A binder for this site on the CheW-like domain-containing protein from Ramlibacter had to gain a hold on a chemically uneven surface. A loop rich in proline, alanine and glycine offered exposed backbone but few large side chains, while leucines, tyrosines and polar residues lay close by. Structures and outcomes alike were computed, with each sequence change judged by how a predictive model rated the interface, and nothing was measured.

Target sequence: MTAVSGTVPPPAQGSAGRGNFVVLRAGTLRLLLPHADVAAAEHIGEAPLGVAQAGIFELEVRGERRAVVALSEQLRPLERFPAGRFVLARLHGGEASFAWDEVRVLIDAAVEARPLPPAMRGAGSPIDGYVQLGEELLLCATAPRVLAYAAGAGDLT

Starting binder sequence: MTKEERKEKLKKAFDKYIEKHYSKEKSPEVREKLAEARKSREEIFFDDDLDEILEKLIELLLKIFD

Structure prediction before any mutation:
């Protein structure tokens, strides 16, 4: 008998099972996304100077202008670029890159995701589950939800 | 910390999260969800093995939805 075969279990609530993921950290917040939700990641050599314009920094990388957003621990665009953020990750569906304190790739990882209790799943919330991985508590999210929340409820485009 | 003290702390954190999360929205749909959330609170915290994780989870969610 092959393991766990023979039934179609209900989809695991949240991000469950073995797969590839990306952990994105902003301060104490650690998001776990499917690896496929991250379109690109790169290290930048310098932080943007100055303050954001409408929550967006401009950064020049290899002669190209990049729109960069730095999110707070509340997933809100910051007006001042946080110290020590040298990793950009662009999420599928968005044009701007987000600066993170850490971007970590998990390859062929076994995670046990649990759904948020229904009362904790707010409208428009980017978080739909959680994973305890060692000593870290990771919050399950997807690119569409993070992008929508960062832009506000009615500004998905 | 006793099991009962942890449960009480968790319930207080949950109530704070629910109040904060729904405090700005007054639509009938949100008010119904708030009422349902308050009714189901005791069932949410049934599994004692998850209490510590859920407490940490609520504290993080409070940061997100401040």
């Amino acid at each position: 008998m092959t393991a766990v075969s023979g039934t179609v279990p209900p989809p695991a609530q949240g991000s469950a099972g073995r797969g590839n993921f990306v952990v994105l950290r902003a301060g104490t917040l650690r998001l776990l996304l499917p690896h496929a939700d991250v379109a690109a990641a790169e290290h930048i050599g310098e932080a943007p100077l100055g303050v954001a314009q409408a929550g967006i920094f401009e950064l020049e990388v290899r002669g190209e202008r990049r729109a960069v957003v730095a999110l707070s621990e509340q997933l809100r665009p910051l007006e001042r670029f946080p110290a020590g953020r040298f990793v950009l990750a662009r999420l599928h569906g968005g044009e701007a890159s987000f600066a993170w304190d850490e971007v970590r790739v998990l390859i062929d990882a076994a995670v046990e995701a649990r759904p948020l209790p229904p009362a904790m799943r707010g409208a428009g919330s980017p978080i739909d589950g959680y994973v305890q991985l060692g000593e870290e508590l990771l919050l399950c999210a997807t690119a569409p939800r993070v992008l929508a929340y960062a832009a506000g409820a009615g500004d998905l485009t | 910390m006793t099991k009962e003290e942890r449960k009480e702390k968790l319930k207080k954190a949950f109530d704070k999260y629910i109040e904060k999360h729904y405090s700005k929205e007054k639509s009938p749909e949100v008010r119904e969800k708030l009422a349902e959330a308050r009714k189901s609170r005791e069932e949410i915290f049934f599994d004692d093995d998850l209490d510590e994780i859920l407490e940490k989870l609520i504290e993080l969610l409070l940061k997100i939805f401040d």

The starting design, a 66-residue minibinder with three helices, could not be placed reliably on the target.

The first variant combined I18Y, L50T and K56Q and gave a predicted loss. These substitutions added a phenol to helix 1, made a loop position polar and removed a charge from helix 3. The binder still had no dependable placement, so contacts offered no explanation.

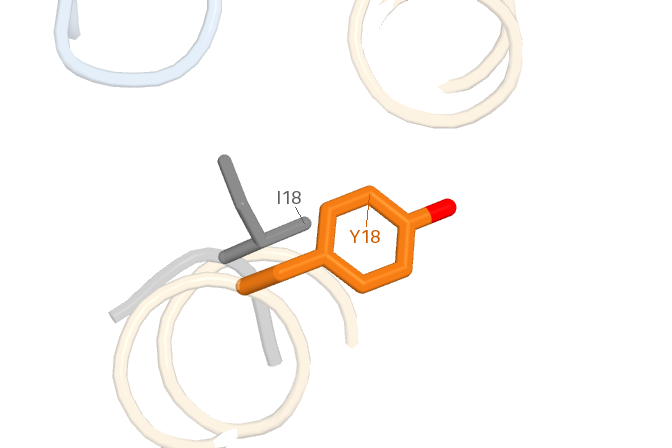
I18Y, with the old binder laid onto the new pose and no target residue close enough to draw; close-ups show old side chains in gray, new ones in orange and target residues in blue. These views use one predicted model apiece and draw its polar contacts as dashes; the description keeps to bonds found in a majority of the models.

I58D also produced a predicted loss relative to the start. Aspartate is a poor helix former and may have unsettled helix 3, but neither design docked clearly enough to tell.

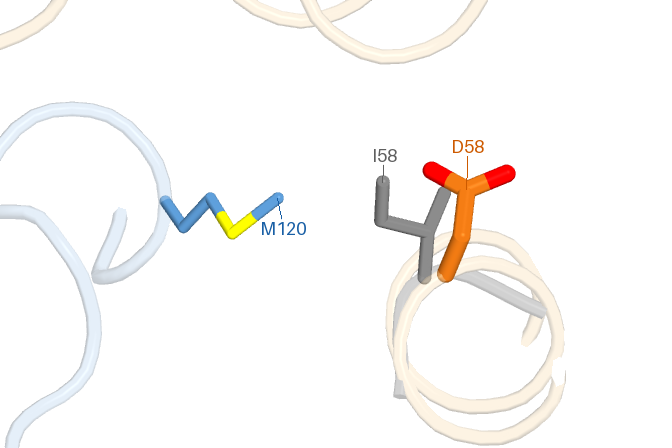
I58D beside target Met120.

With I53L, L54V and D66Q, the prediction was again a loss. Two aliphatic side chains in helix 3 changed shape and the C-terminal residue lost its side-chain charge. The binding mode stayed uncertain, and their effects could not be separated.

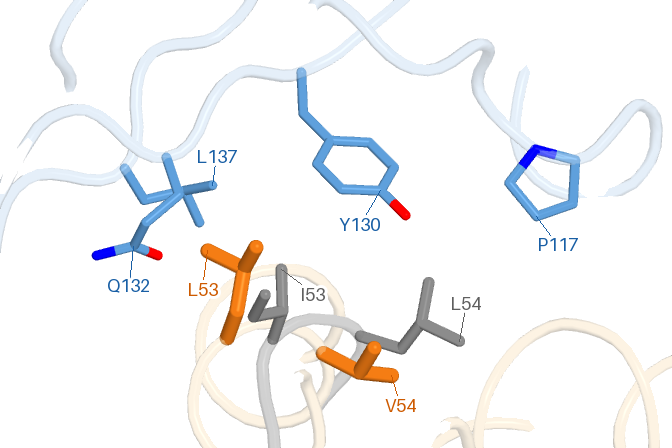
I53L and L54V with target Pro117, Tyr130, Gln132 and Leu137.

I44L left the prediction about level. The new leucine in helix 2 rested against target Pro117, a reasonable nonpolar pairing, but the start remained the running best.

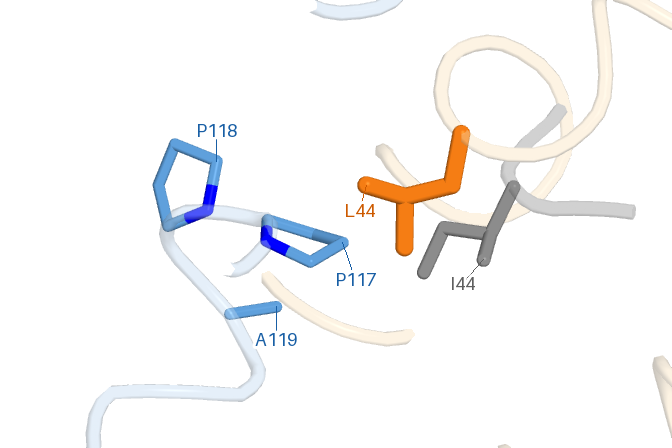
I44L with target Pro117, Pro118 and Ala119.

L61E made little predicted difference and was not kept. With no settled pose before or after, this said little about whether a bound helix 3 could accept a charge there.

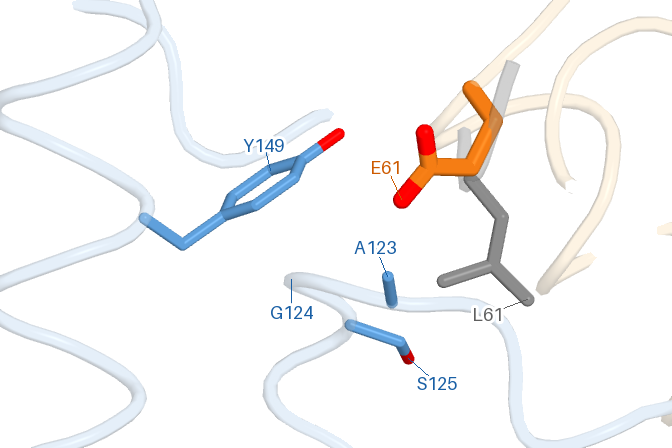
L61E near target Ala123, Gly124, Ser125 and Tyr149, with the old binder laid onto the new pose.

Y22F brought a large predicted gain and became the running best. The binder now had a defined position, with Phe22, in the loop after helix 1, lying against target Ala119, Arg121 and Gly122. Small residues leave room for a flat ring to approach the backbone, and removing the hydroxyl may have avoided burying a polar group without a partner.

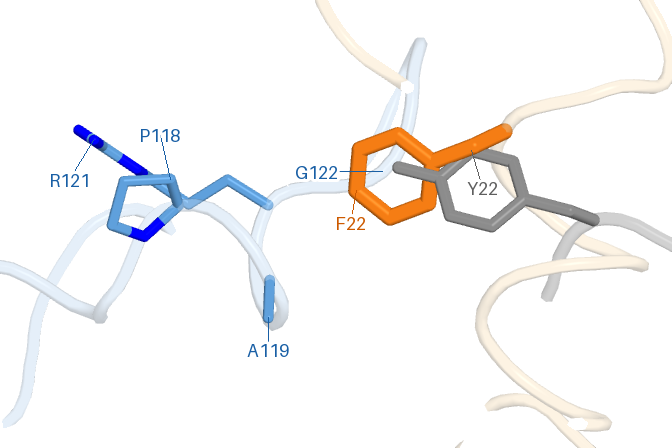
Y22F with target Pro118, Ala119, Arg121 and Gly122.

The same chemical change in helix 1, Y17F, caused a large predicted loss. Binder Tyr17 had formed a hydrogen bond to the backbone of target Met120, and the variant no longer docked convincingly. Keeping a bulky ring while removing its polar link may have been unfavorable, though this did not show that the bond itself was essential.

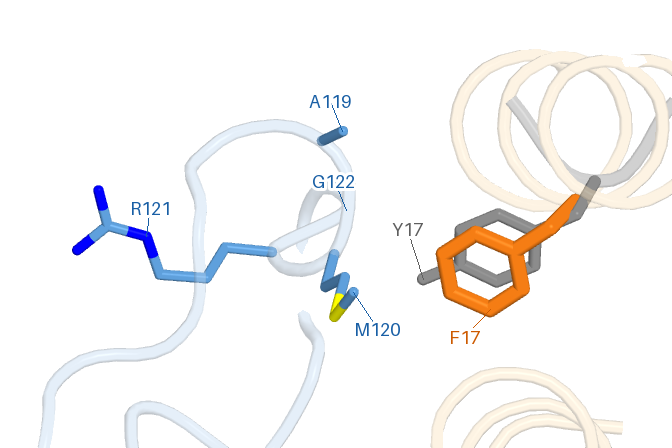
Y17F with target Ala119, Met120, Arg121 and Gly122, the variant laid onto the earlier design's pose.

K7R, F46K and L61I together yielded a predicted gain, and all three were carried forward. Binder positions 7, in helix 1, and 46, in a loop, had no persistent contact with the target before or after. Ile61 packed against target Met120 as the leucine had, while binder Ile58 lost touch with that methionine. The contacts did not explain the gain, and no single substitution could be credited.

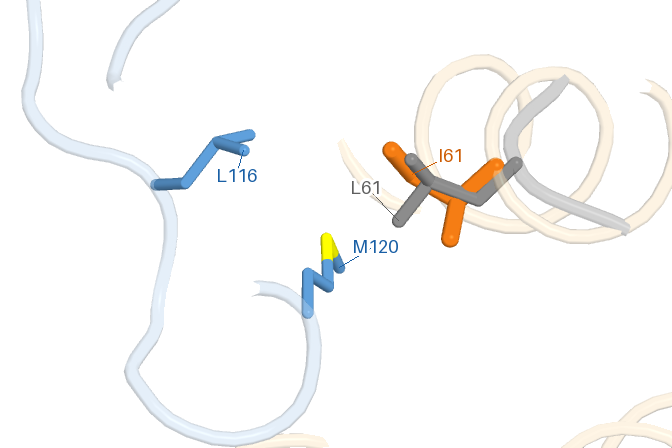
L61I with target Leu116 and Met120.

I64K led to a large predicted loss. Near the end of helix 3, binder Ile64 had sat against target Leu29 and Gln74, and with lysine the pose became unreliable. A charged group was probably a poor match for a spot bordered by leucine.

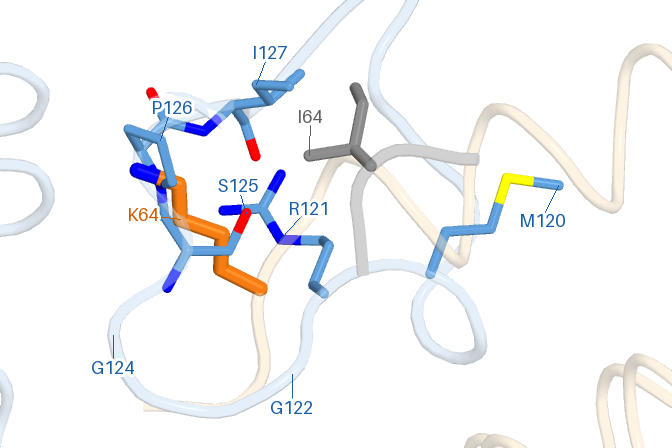
I64K with target residues including Met120, Ser125, Pro126 and Ile127, the variant laid onto the earlier design's pose.

A predicted gain followed F14L, which joined the running best. In helix 1, Phe14 had pressed against target Ala119 and Met120, whereas leucine only grazed them. Elsewhere, binder Tyr17 gained a hydrogen bond to the backbone of target Gly122, binder Ile18 reached target Ala119, and binder Ile58 returned to target Met120. The smaller side chain seemed to let its neighbors settle around the target loop.

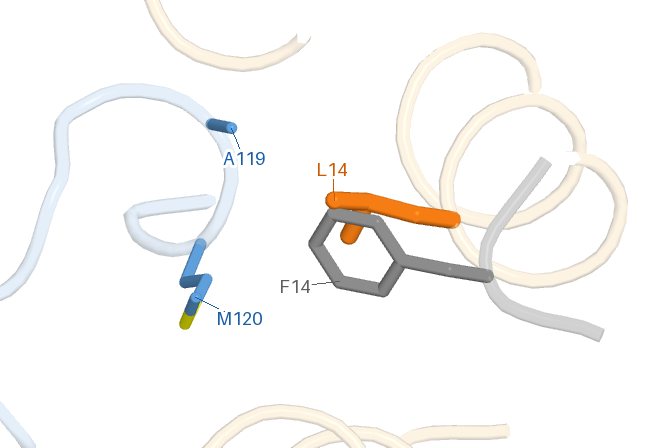
F14L with target Ala119 and Met120.

The variant carrying Y17F, E32K and F65S showed a large predicted loss. Binder residue 17 gave up its backbone hydrogen bonds and its packing with target Met120, and Ser65 kept none of the contacts that Phe65 had made with target Pro126, Ile127 and Tyr149. Position 32, in helix 2, had no lasting target contact with either charge. The binder shifted, and its Phe22, Glu36 and Ile53 parted from target Gly122, Pro118 and Gln132, respectively. Since Y17F had been costly alone, the share due to F65S was unclear.

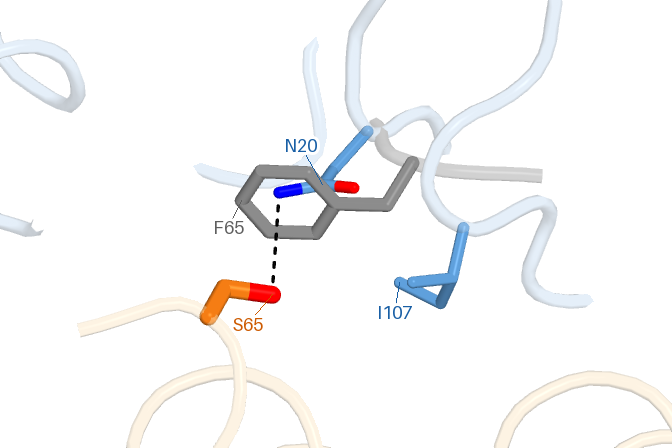
F65S with target Asn20 and Ile107, the old binder laid onto the new pose.

R31K was roughly neutral in the prediction and was not adopted. It preserved a positive charge at a helix 2 position where neither side chain consistently met the target.

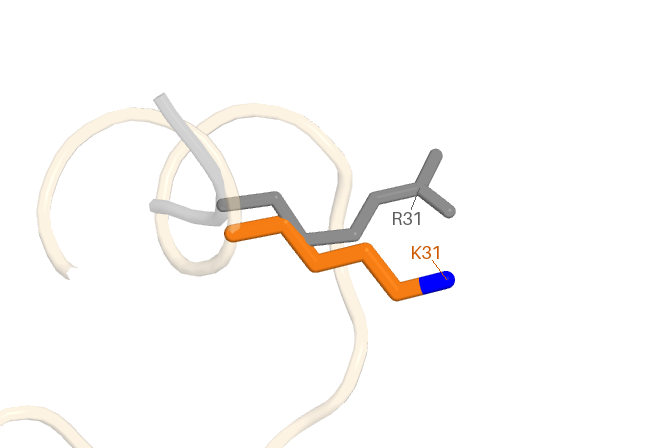
R31K, with no target residue close enough to draw.

Combining F22L, A37L and I64L resulted in a large predicted loss. In the running best, binder Phe22 had lain on target Arg121 and Gly122, binder Ala37 had brushed target Pro118 and Ala119, and binder Ile64 had met target Leu29 and Gln74. The variant had no trustworthy placement. Losing the flat ring or crowding the target loop from helix 2 could have been responsible, but neither was tested alone.

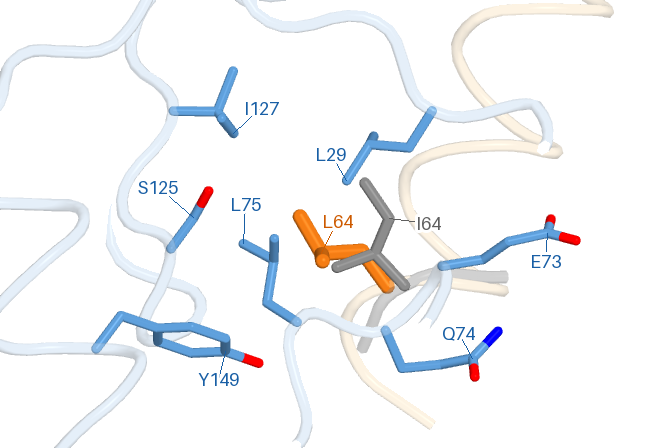
I64L with target residues including Leu29, Gln74, Leu75 and Ile127.

For L57P, the outcome was a predicted loss. Binder Leu57 had spanned target Leu116, Met120, Tyr130 and Leu137, and proline reached only Tyr130 and Leu137. Nearby, binder Ile53 left target Tyr130 and Gln132, while binder Leu54 picked up target Pro117 and Tyr130 and binder Ile61 reached target Ile127. This reshuffling apparently did not make up for a shorter side chain and the missing backbone NH within helix 3.

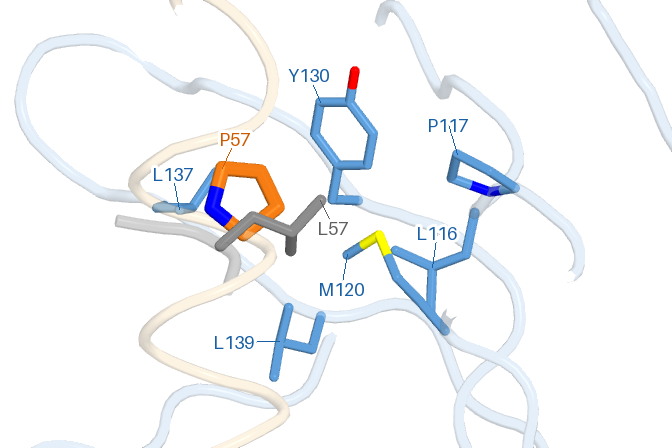
L57P with target Leu116, Pro117, Met120, Tyr130, Leu137 and Leu139.

Y17L scarcely moved the prediction, and tyrosine was retained. Leucine lost the hydrogen bonds to the target's Met120 and Gly122 backbone and made no stable contact of its own. Binder Phe22 also left target Arg121 and Gly122, while binder His21 moved against Gly122. The hydrogen bonds were therefore dispensable in this design. Leucine may have allowed a local adjustment that phenylalanine did not, although the contacts left the difference unresolved.

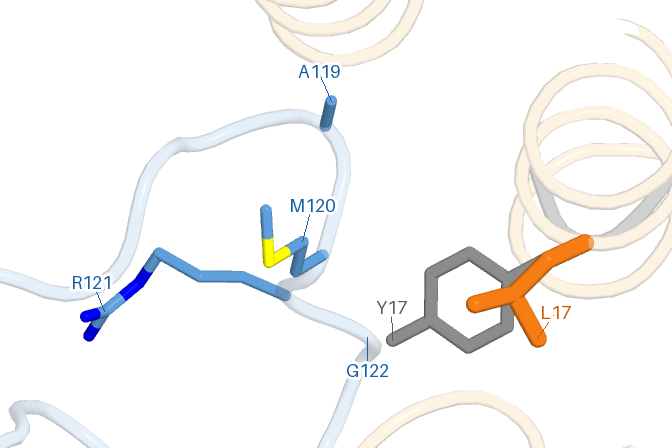
Y17L with target Ala119, Met120, Arg121 and Gly122.

On its own, I64L gave a predicted gain and became the running best. Leucine kept the contacts with target Leu29 and Gln74 and added Leu75 and Ile127, while binder Phe65 let go of Ile127. Branching farther from the backbone probably suited this nonpolar recess better. The result suggested that the earlier loss with F22L and A37L had come from one or both of those substitutions.

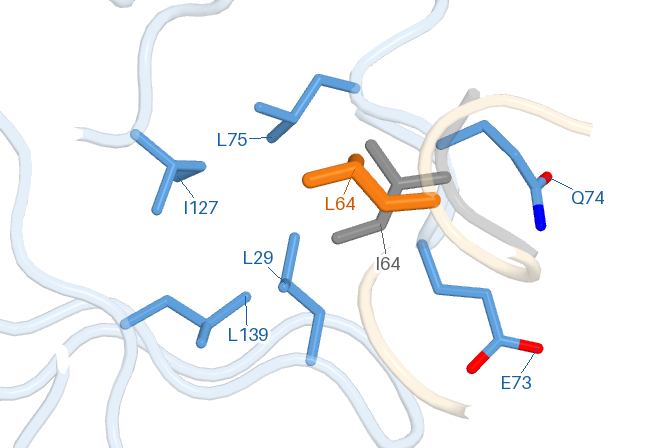
I64L with target Leu29, Glu73, Gln74, Leu75, Ile127 and Leu139.

Y17F, L62V and F65M incurred a large predicted loss. The pose became uncertain, leaving no reliable counterpart to the hydrogen bonds of binder Tyr17 or the packing of binder Phe65 against target Ser125, Pro126 and Tyr149. Binder Leu62 had made no regular target contact. Y17F might have been enough to cause the loss, so the effects of valine and methionine in helix 3 remained unknown.

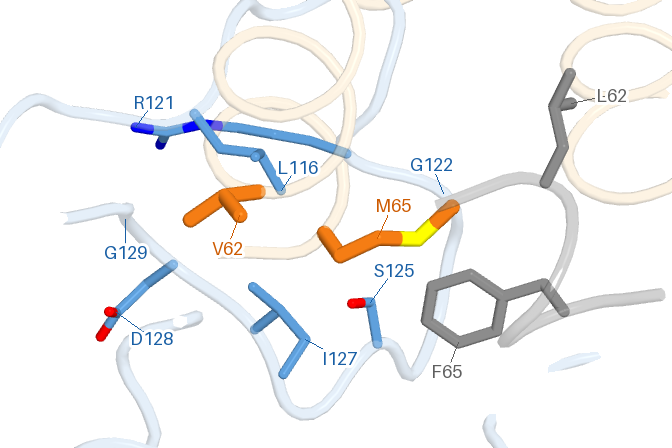
F65M and L62V with target residues including Leu116, Ser125 and Ile127, the variant laid onto the earlier design's pose.

The overall best design carried K7R, F14L, Y22F, F46K, L61I and I64L. It had a confidently modelled interface and represented a large predicted gain over the start.

Final binder sequence: MTKEERREKLKKALDKYIEKHFSKEKSPEVREKLAEARKSREEIFKDDDLDEILEKLIELILKLFD

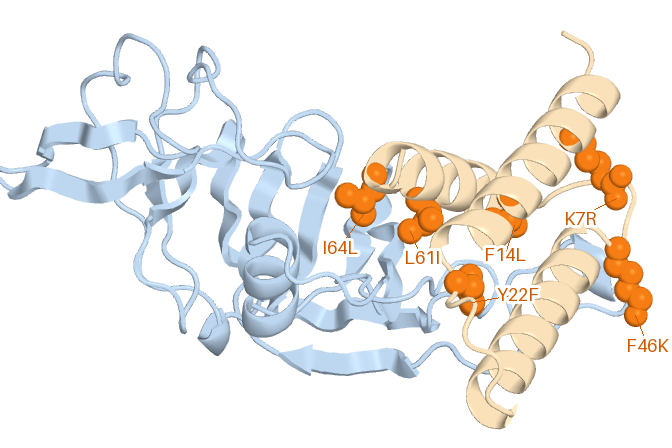
The final complex, with the target in pale blue, the binder in pale orange and side chains that differ from the start as orange spheres.

Overall, the predictions favored a binder that fitted closely around the target loop from Pro117 to Ala123. Phenylalanine at binder position 22 was strongly preferred to tyrosine, and leucine at 14 was preferred to phenylalanine. Binder Tyr17, His21 and Ser40 hydrogen-bonded to the loop's backbone, while binder Ile18, Glu36 and Ile44 packed against the loop. Position 17 accepted tyrosine or leucine, but every variant with phenylalanine there fared far worse.

Along helix 3, the favored design presented a largely nonpolar face. Binder Ile53, Leu57, Ile58, Leu60 and Ile61 together covered target Leu116, Met120, Tyr130 and Leu137. Leucine was the preferred residue tried at binder position 64, against target Leu29, Leu75 and Ile127. Binder Phe65 lay on target Pro126 and Tyr149, though its importance was never isolated. Binder Lys63, which was not varied, supplied a salt bridge to target Glu73 and hydrogen bonds with target Thr28 and Gln74. The predictions argued against proline at 57, lysine at 64 and, with less structural support, aspartate at 58, favoring an unbroken helix with aliphatic side chains at those positions.